Biochemist: The target is DNA-3-methyladenine glycosylase 2 from Enterobacteriaceae: MRLPGCVDAFEQGVRAILGQLVSVAMAAKLTAKVAHAYGNTLEDAPEYVCFPSPEELANADPLHLKTLGMPLKRAEALIHLAHATLEGTLATTAPADIEQGVKQLQTFPGIGRWTANYFALRGWQAKDVFLPDDYLIKQRFPGMTPAQIRRYAERWKPWRSYALLHIWYTDGWQPSVDGEIAGIQ

The starting design is a 91-residue minibinder: MKTLEEIKEEIIELIRDGYDEEEIKKFKETTSEEDLKRSGKELIKIMKENGFSPIRFNLLANRIDLLDKEDIEEINEILKKAGVAIRVKIN

Here is the predicted structure of the unmutated complex.
């Protein structure tokens, strides 16, 4: 269980690096082990563990992370992500070119297209990213590939992030041929 | 209904760029249906306790076909509480 105020874009990146492939069951266990090993407990509720800060993971021993059950490459990727967060490249200062920044994020091991765009949305407050690979989004575009969805979403430039949230939260939304963000049927 | 191998291939295809071939081979060889079910149930529990998370849901999504009706009902309650209008189909 996680308390309010411990969640941030860095934690979401760590979960992506740890969780996407090597074993789905192991991903959840590994995330919990990292949080217990490096996170903080609340003074008056010690059973609640906050996810570690970038500073805590940046100083981690990659061999210790490996003993928690991840390949050394993943441990090094986590430490690299923590350093990049402390340097400001991921956290609070959006790059001038969001698309190039998203491509740069995808050079990190474990950070694919979905995760990089989600980082831009949450970490950089980007207003113009979309998630064509997202399971919930795909439910709104039956019969379309992620590439087709991405092309469809170009009609919402420069506000694709707002279109994404609207599509998630609007009952009965469907794609429209007239190009309106509201998805009028 | 998707087979376990089809589910694994979908997971691999979604995130292949982030993993090398040795990691992919290990995932194919060692991950059981029970491992995928257990991780899905753990993600559901976390979101039930802490609320909807798009990242956690993205991790859950490719193993939804392995989950039982009760699990899918819990996922849909999480989505409903979060105001998300989309639902996972119950087969």
């Amino acid at each position: 269980m996680r308390l309010p105020g411990c969640v941030d874009a860095f934690e979401q990146g760590v979960r992506a690096i740890l969780g996407q492939l090597v074993s789905v069951a192991m991903a959840a266990k590994l995330t919990a082990k990292v949080a217990h090993a490096y996170g903080n407990t609340l003074e008056d509720a010690p059973e609640y563990v906050c996810f570690p800060s970038p500073e805590e993971l940046a100083n981690a021993d990659p061999l210790h992370l490996k003993t928690l059950g991840m390949p050394l490459k993943r441990a090094e990727a986590l430490i690299h992500l923590a350093h990049a967060t402390l340097e400001g490249t991921l956290a609070t200062t959006a790059p001038a070119d969001i698309e190039q920044g998203v491509k740069q994020l995808q050079t990190f091991p474990g950070i694919g297209r979905w995760t990089a765009n989600y980082f831009a949305l949450r970490g950089w407050q980007a207003k113009d990213v979309f998630l064509p690979d997202d399971y919930l989004i795909k439910q709104r575009f039956p019969g379309m590939t992620p590439a087709q969805i991405r092309r469809y979403a170009e009609r919402w430039k420069p506000w694709r992030s707002y279109a994404l949230l609207h599509i998630w939260y609007t009952d009965g939304w469907q794609p429209s041929v007239d190009g309106e963000i509201a998805g009028i049927q | 209904m998707k087979t376990l191998e089809e589910i694994k291939e979908e997971i691999i295809e979604l995130i292949r760029d982030g993993y090398d071939e040795e990691e992919i081979k290990k995932f194919k060889e060692t991950t059981s249906e029970e491992d995928l079910k257990r991780s899905g149930k753990e993600l559901i529990k976390i979101m039930k306790e802490n609320g909807f998370s798009p990242i956690r849901f993205n991790l859950l999504a490719n193993r939804i076909d392995l989950l039982d009706k009760e699990d899918i009902e819990e996922i849909n309650e999480i989505l409903k509480k979060a105001g998300v209008a989309i639902r996972v189909k119950i087969n």

How does it sit?

Structural biologist: All the structures and binding outcomes here are computed, and none is measured. The binder's helix 4 lies against target W114, Y118, Y135, L136 and W168, and its C-terminal loop reaches target Q139, R140 and W168 through D171. Binder I15, Y19 and F27 gather around target L21, while binder D20 and E23 form salt bridges with target K73 and R74. This design is our initial baseline.

Biochemist: Hypothetically, would D20E/F52Q/I86L make it a worse binder or a better one?

Structural biologist: Worse, by prediction. All three are loop positions. D20 loses its modelled pairing with target K73, F52 only grazes target L136 in the baseline, and I86 nestles among target L136, Q139, R140 and W168. The variant cannot be placed reliably, so the cause is unclear, though even conservative substitutions can alter reach and shape.

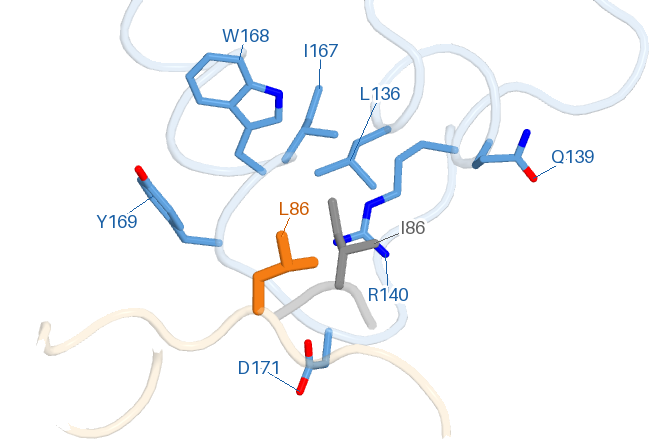
I86L near target L136, Q139, R140 and W168, with the old side chain gray, the new one orange and target residues blue. Throughout, dashed lines are the polar contacts of just the one model drawn; the discussion ignores those that don't recur across predictions.

Biochemist: How does E23G/R56Y fare against the baseline?

Structural biologist: It is predicted to fare worse, with no dependable pose. E23 in helix 2 and R56 in helix 4 form salt bridges with target R74 and E11, respectively. Neither replacement is charged, and glycine may also loosen its helix.

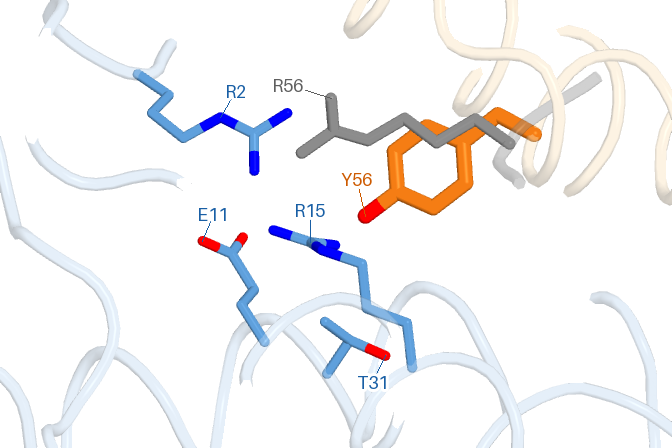
R56Y near target E11 and R15, with the variant laid onto the baseline pose.

Biochemist: Does I55P/A61G bind more tightly?

Structural biologist: No, less tightly in the prediction, and its placement is uncertain. In the baseline, I55 rests against target Q12, W114 and Y118, and A61 against target Y135. Both belong to helix 4, which proline and glycine could destabilize.

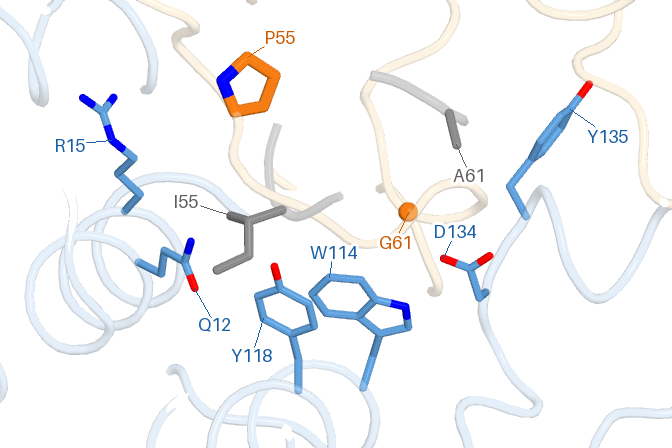
I55P/A61G overlaid on the baseline pose, near target W114, Y118 and Y135.

Biochemist: Tell me whether A85P/I86K affects binding.

Structural biologist: It seems to: predicted binding weakens, and no clear pose emerges. A85, in the C-terminal loop, hydrogen-bonds backbone to backbone with target W168, and proline has no amide hydrogen to offer. K86 would bring a positive charge near target L136 and R140. Either could hurt.

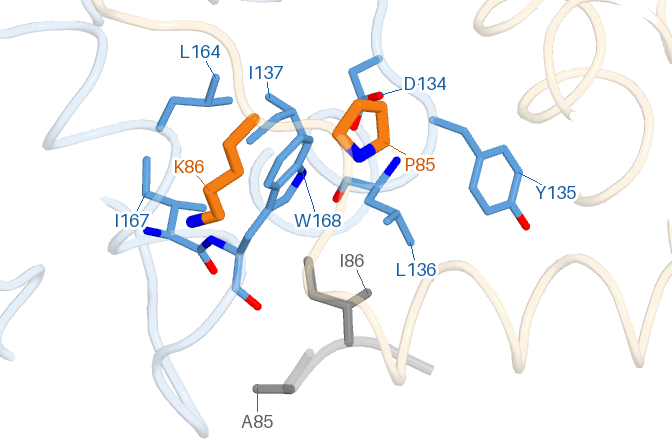
A85P/I86K overlaid on the baseline pose, near target L136 and W168.

Biochemist: Would G18N/F57L make binding worse or better?

Structural biologist: Neither, as modelled, so the baseline stays. Loop residue 18 trades a backbone hydrogen bond with target G110 for a hydrogen bond to target Q20. In helix 4, L57 keeps target L136 but lets go of Y135. The pose shifts: binder E23 loses its salt bridge, while binder Y19 gains contacts with target P71 and K73. Gains and losses may cancel.

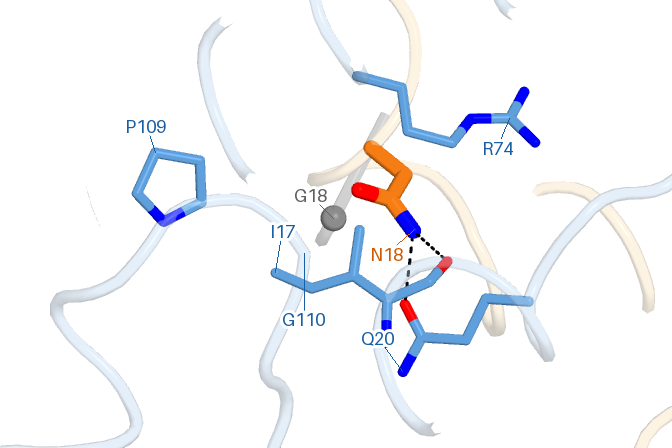
G18N near target Q20 and G110.

Biochemist: How does R38Q/R56N compare?

Structural biologist: About equally in the prediction, and it is not kept. R38 in helix 3 only brushes target A25. R56 pairs with target E11 but also lies near the like-charged target R15, so its salt bridge may be worth little. Neither replacement makes a lasting contact. Elsewhere, the binder gains hydrogen bonds to the backbone of target L21 and V22 but loosens its hold on W168.

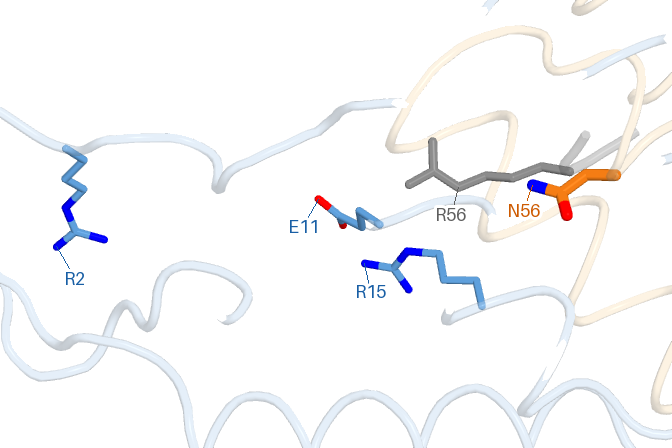
R56N near target E11 and R15.

Biochemist: Is P54F/I55T a tighter binder than the baseline?

Structural biologist: Yes, it is predicted to be far tighter, and it becomes the baseline. In helix 4, F54 keeps proline's contacts with target W114, Y118 and W168 and adds L136 and Y169. T55 only skims the surface that isoleucine leaned on, and binder R56 no longer crowds target R15. A phenyl ring filling this aromatic pocket is a plausible explanation, although the two substitutions are not separated.

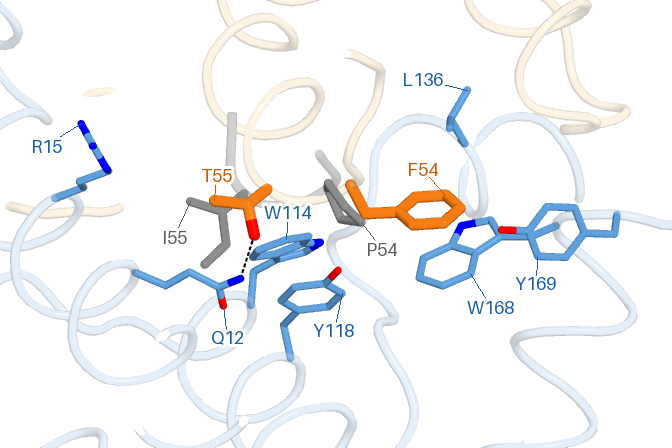
P54F/I55T among target W114, Y118, L136, W168 and Y169.

Biochemist: Does F54Q/L79F/I86A have any effect?

Structural biologist: It seems to: computed binding weakens greatly, leaving no trustworthy pose. Q54 puts a polar amide in the aromatic pocket. L79 in helix 5 and loop residue I86 both touch target L136, and one grows while the other shrinks. Any of these could spoil the nonpolar fit.

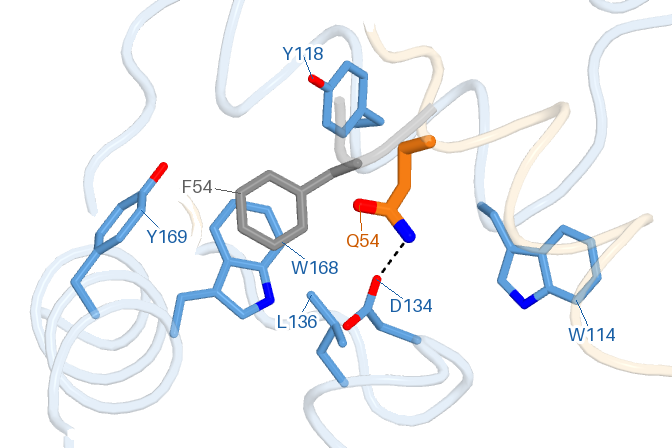
F54Q near target W114, Y118, L136 and W168.

Biochemist: Would I15H/D17K/A61Y leave the binder worse or better?

Structural biologist: Far worse, the prediction says, and the binder finds no settled position. In the baseline, loop residue I15 lies against target Q20 and L21, and nearby D17 grazes target P109. Histidine adds polarity and lysine reverses a charge. In helix 4, tyrosine may be too bulky where A61 meets target Y135, but the blame cannot be assigned.

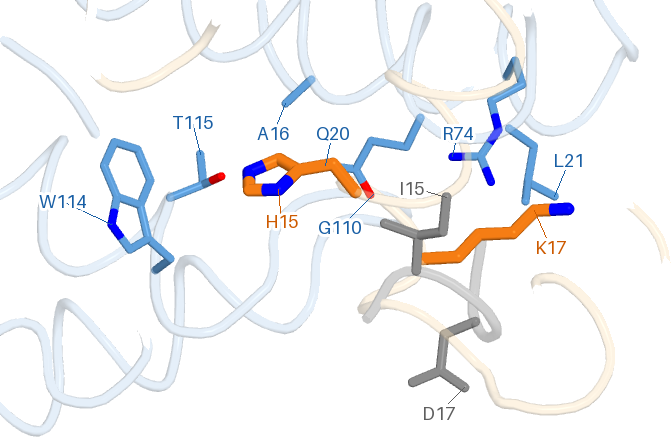
I15H/D17K overlaid on the baseline pose, near target Q20, L21 and G110.

Biochemist: How does I46M/N58D fare?

Structural biologist: Far worse in the model, again without a credible pose. I46 in helix 3 has only slight contact with target V24. N58 in helix 4 sits against target W114 and close to D134, so an aspartate there might be repelled. That is an inference, since methionine comes with it.

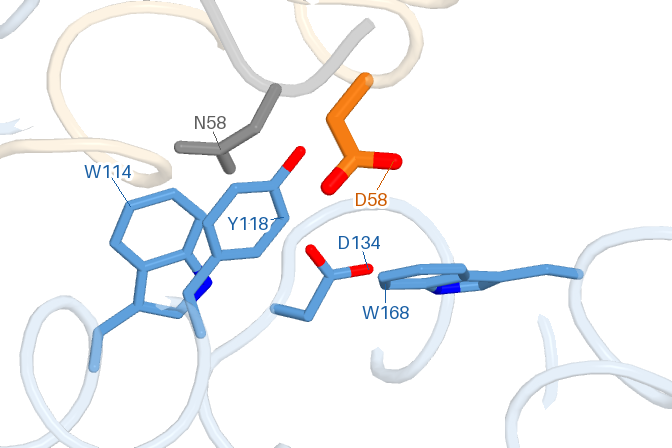
N58D near target W114 and D134.

Biochemist: Does F54W/A61V bind more tightly?

Structural biologist: No, it is expected to bind less tightly. W54 stays in the pocket and hydrogen-bonds to target Y169, where phenylalanine makes a nonpolar contact. V61 still meets target Y135, while binder I86 loses target Q139. The contacts explain little, though extra bulk at either helix 4 position may strain the fit.

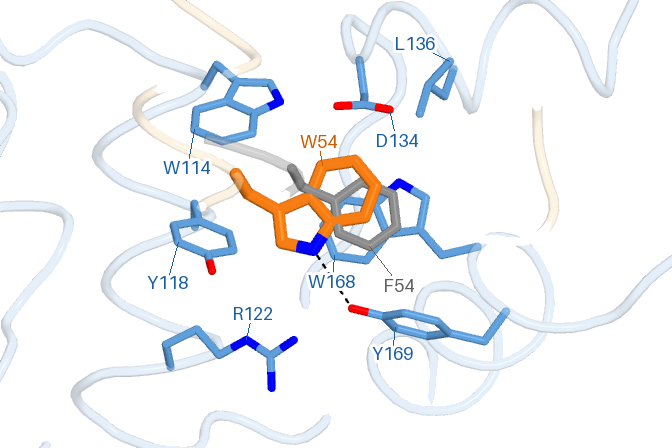
F54W among target W114, Y118, W168 and Y169.

Biochemist: Tell me whether L14F/L43A/V84L changes binding.

Structural biologist: It seems to: predicted binding improves, making this the baseline. In helix 1, L14 merely brushes target G112, whereas F14 reaches W114. In helix 3, A43 keeps leucine's contact with target V24. Loop residue L84 adds target W168 to valine's Y169. Binder I46 and T55 settle against target V24 and W114, and binder N58 gains a hydrogen bond to target D134. Fuller coverage of the tryptophans may outweigh the losses: binder F54 and A85 leave target Y169, and A85 gives up its backbone hydrogen bond.

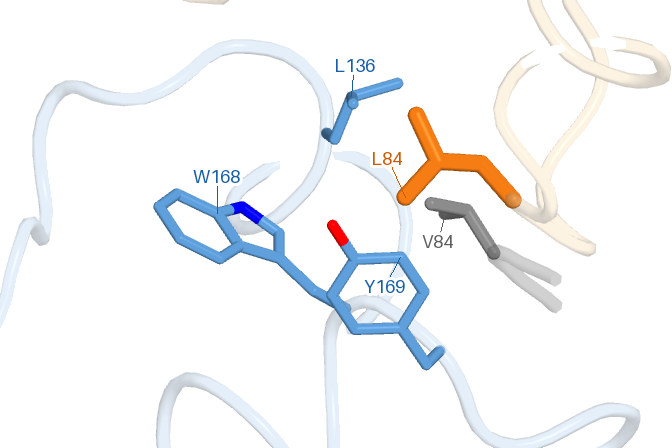
V84L beside target L136, W168 and Y169.

Biochemist: Hypothetically, is I15V/E42D worse or better?

Structural biologist: Neither, by prediction, so it is not carried forward. In the loop, V15 touches target L21 just as isoleucine does. In helix 3, the shorter D42 draws back from target A25, and binder I46 loses target V24. Those edge contacts appear to matter little here.

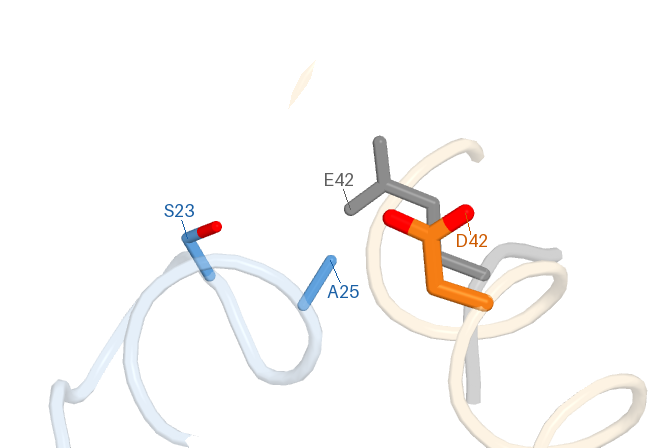
E42D near target S23 and A25.

Biochemist: How does I15E/L59F compare with the baseline?

Structural biologist: It is predicted to fare better and takes over as the baseline. E15 abandons target L21 and only skims G112 and T115. In helix 4, L59 has no persistent partner, but F59 reaches target L21, V22 and V24. The larger ring may take over the job of covering that nonpolar patch.

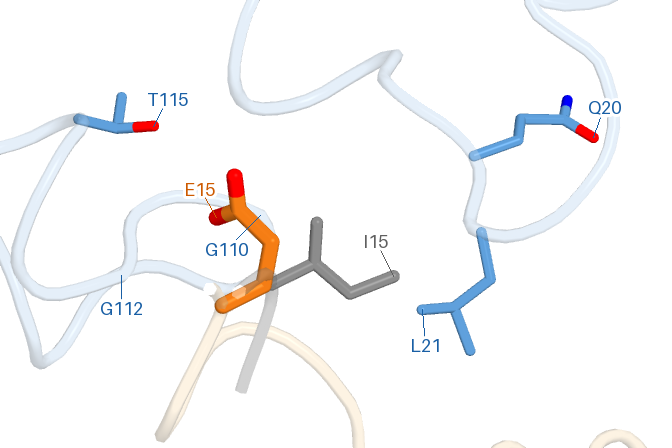
I15E near target L21, G112 and T115.

Biochemist: Does E42D/F59L bind more tightly?

Structural biologist: No, less tightly as computed, so the baseline stands. D42 loses glutamate's faint contacts with target S23 through A25. L59 leaves the nonpolar patch and only grazes target R15. Binder D20 also loses its salt bridge, and binder F27 and T55 lose target V22 and W114. Since E42D is tolerated alongside I15V, losing the ring is the likelier cause.

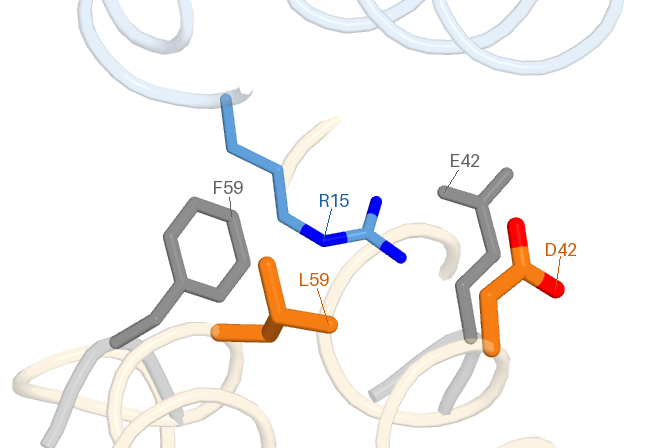
E42D/F59L with target R15, the old binder laid onto the new pose.

Biochemist: Which design is best overall?

Structural biologist: The one carrying L14F/I15E/L43A/P54F/I55T/L59F/V84L, which has a confidently modelled interface and is predicted to bind far better than the start: MKTLEEIKEEIIEFERDGYDEEEIKKFKETTSEEDLKRSGKEAIKIMKENGFSFTRFNFLANRIDLLDKEDIEEINEILKKAGLAIRVKIN

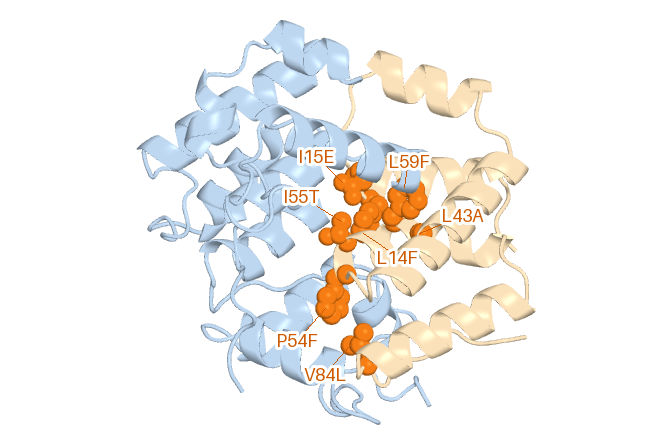
The final complex, with the target pale blue, the binder pale orange and side chains that differ from the start as orange spheres.

Biochemist: What does this target want from a binder?

Structural biologist: The predictions favor nonpolar side chains of the right size on two patches. Around target W114, Y118, L136, W168 and Y169, that means phenylalanine at binder positions 14 and 54 and leucine at 84. Over target L21, V22 and V24, it means F59, supported by F27. The best design also keeps a small A61 against target Y135, I86 against target L136, a neutral N58 bonded to target D134, and the acidic D20 and E23 facing target K73 and R74.

The predictions disfavor designs with glutamine or tryptophan at binder position 54, aspartate at 58, replacements for A61 or I86, or new prolines and glycines in the contacting helices. Every design changes several residues at once, so these preferences are inferences from combinations.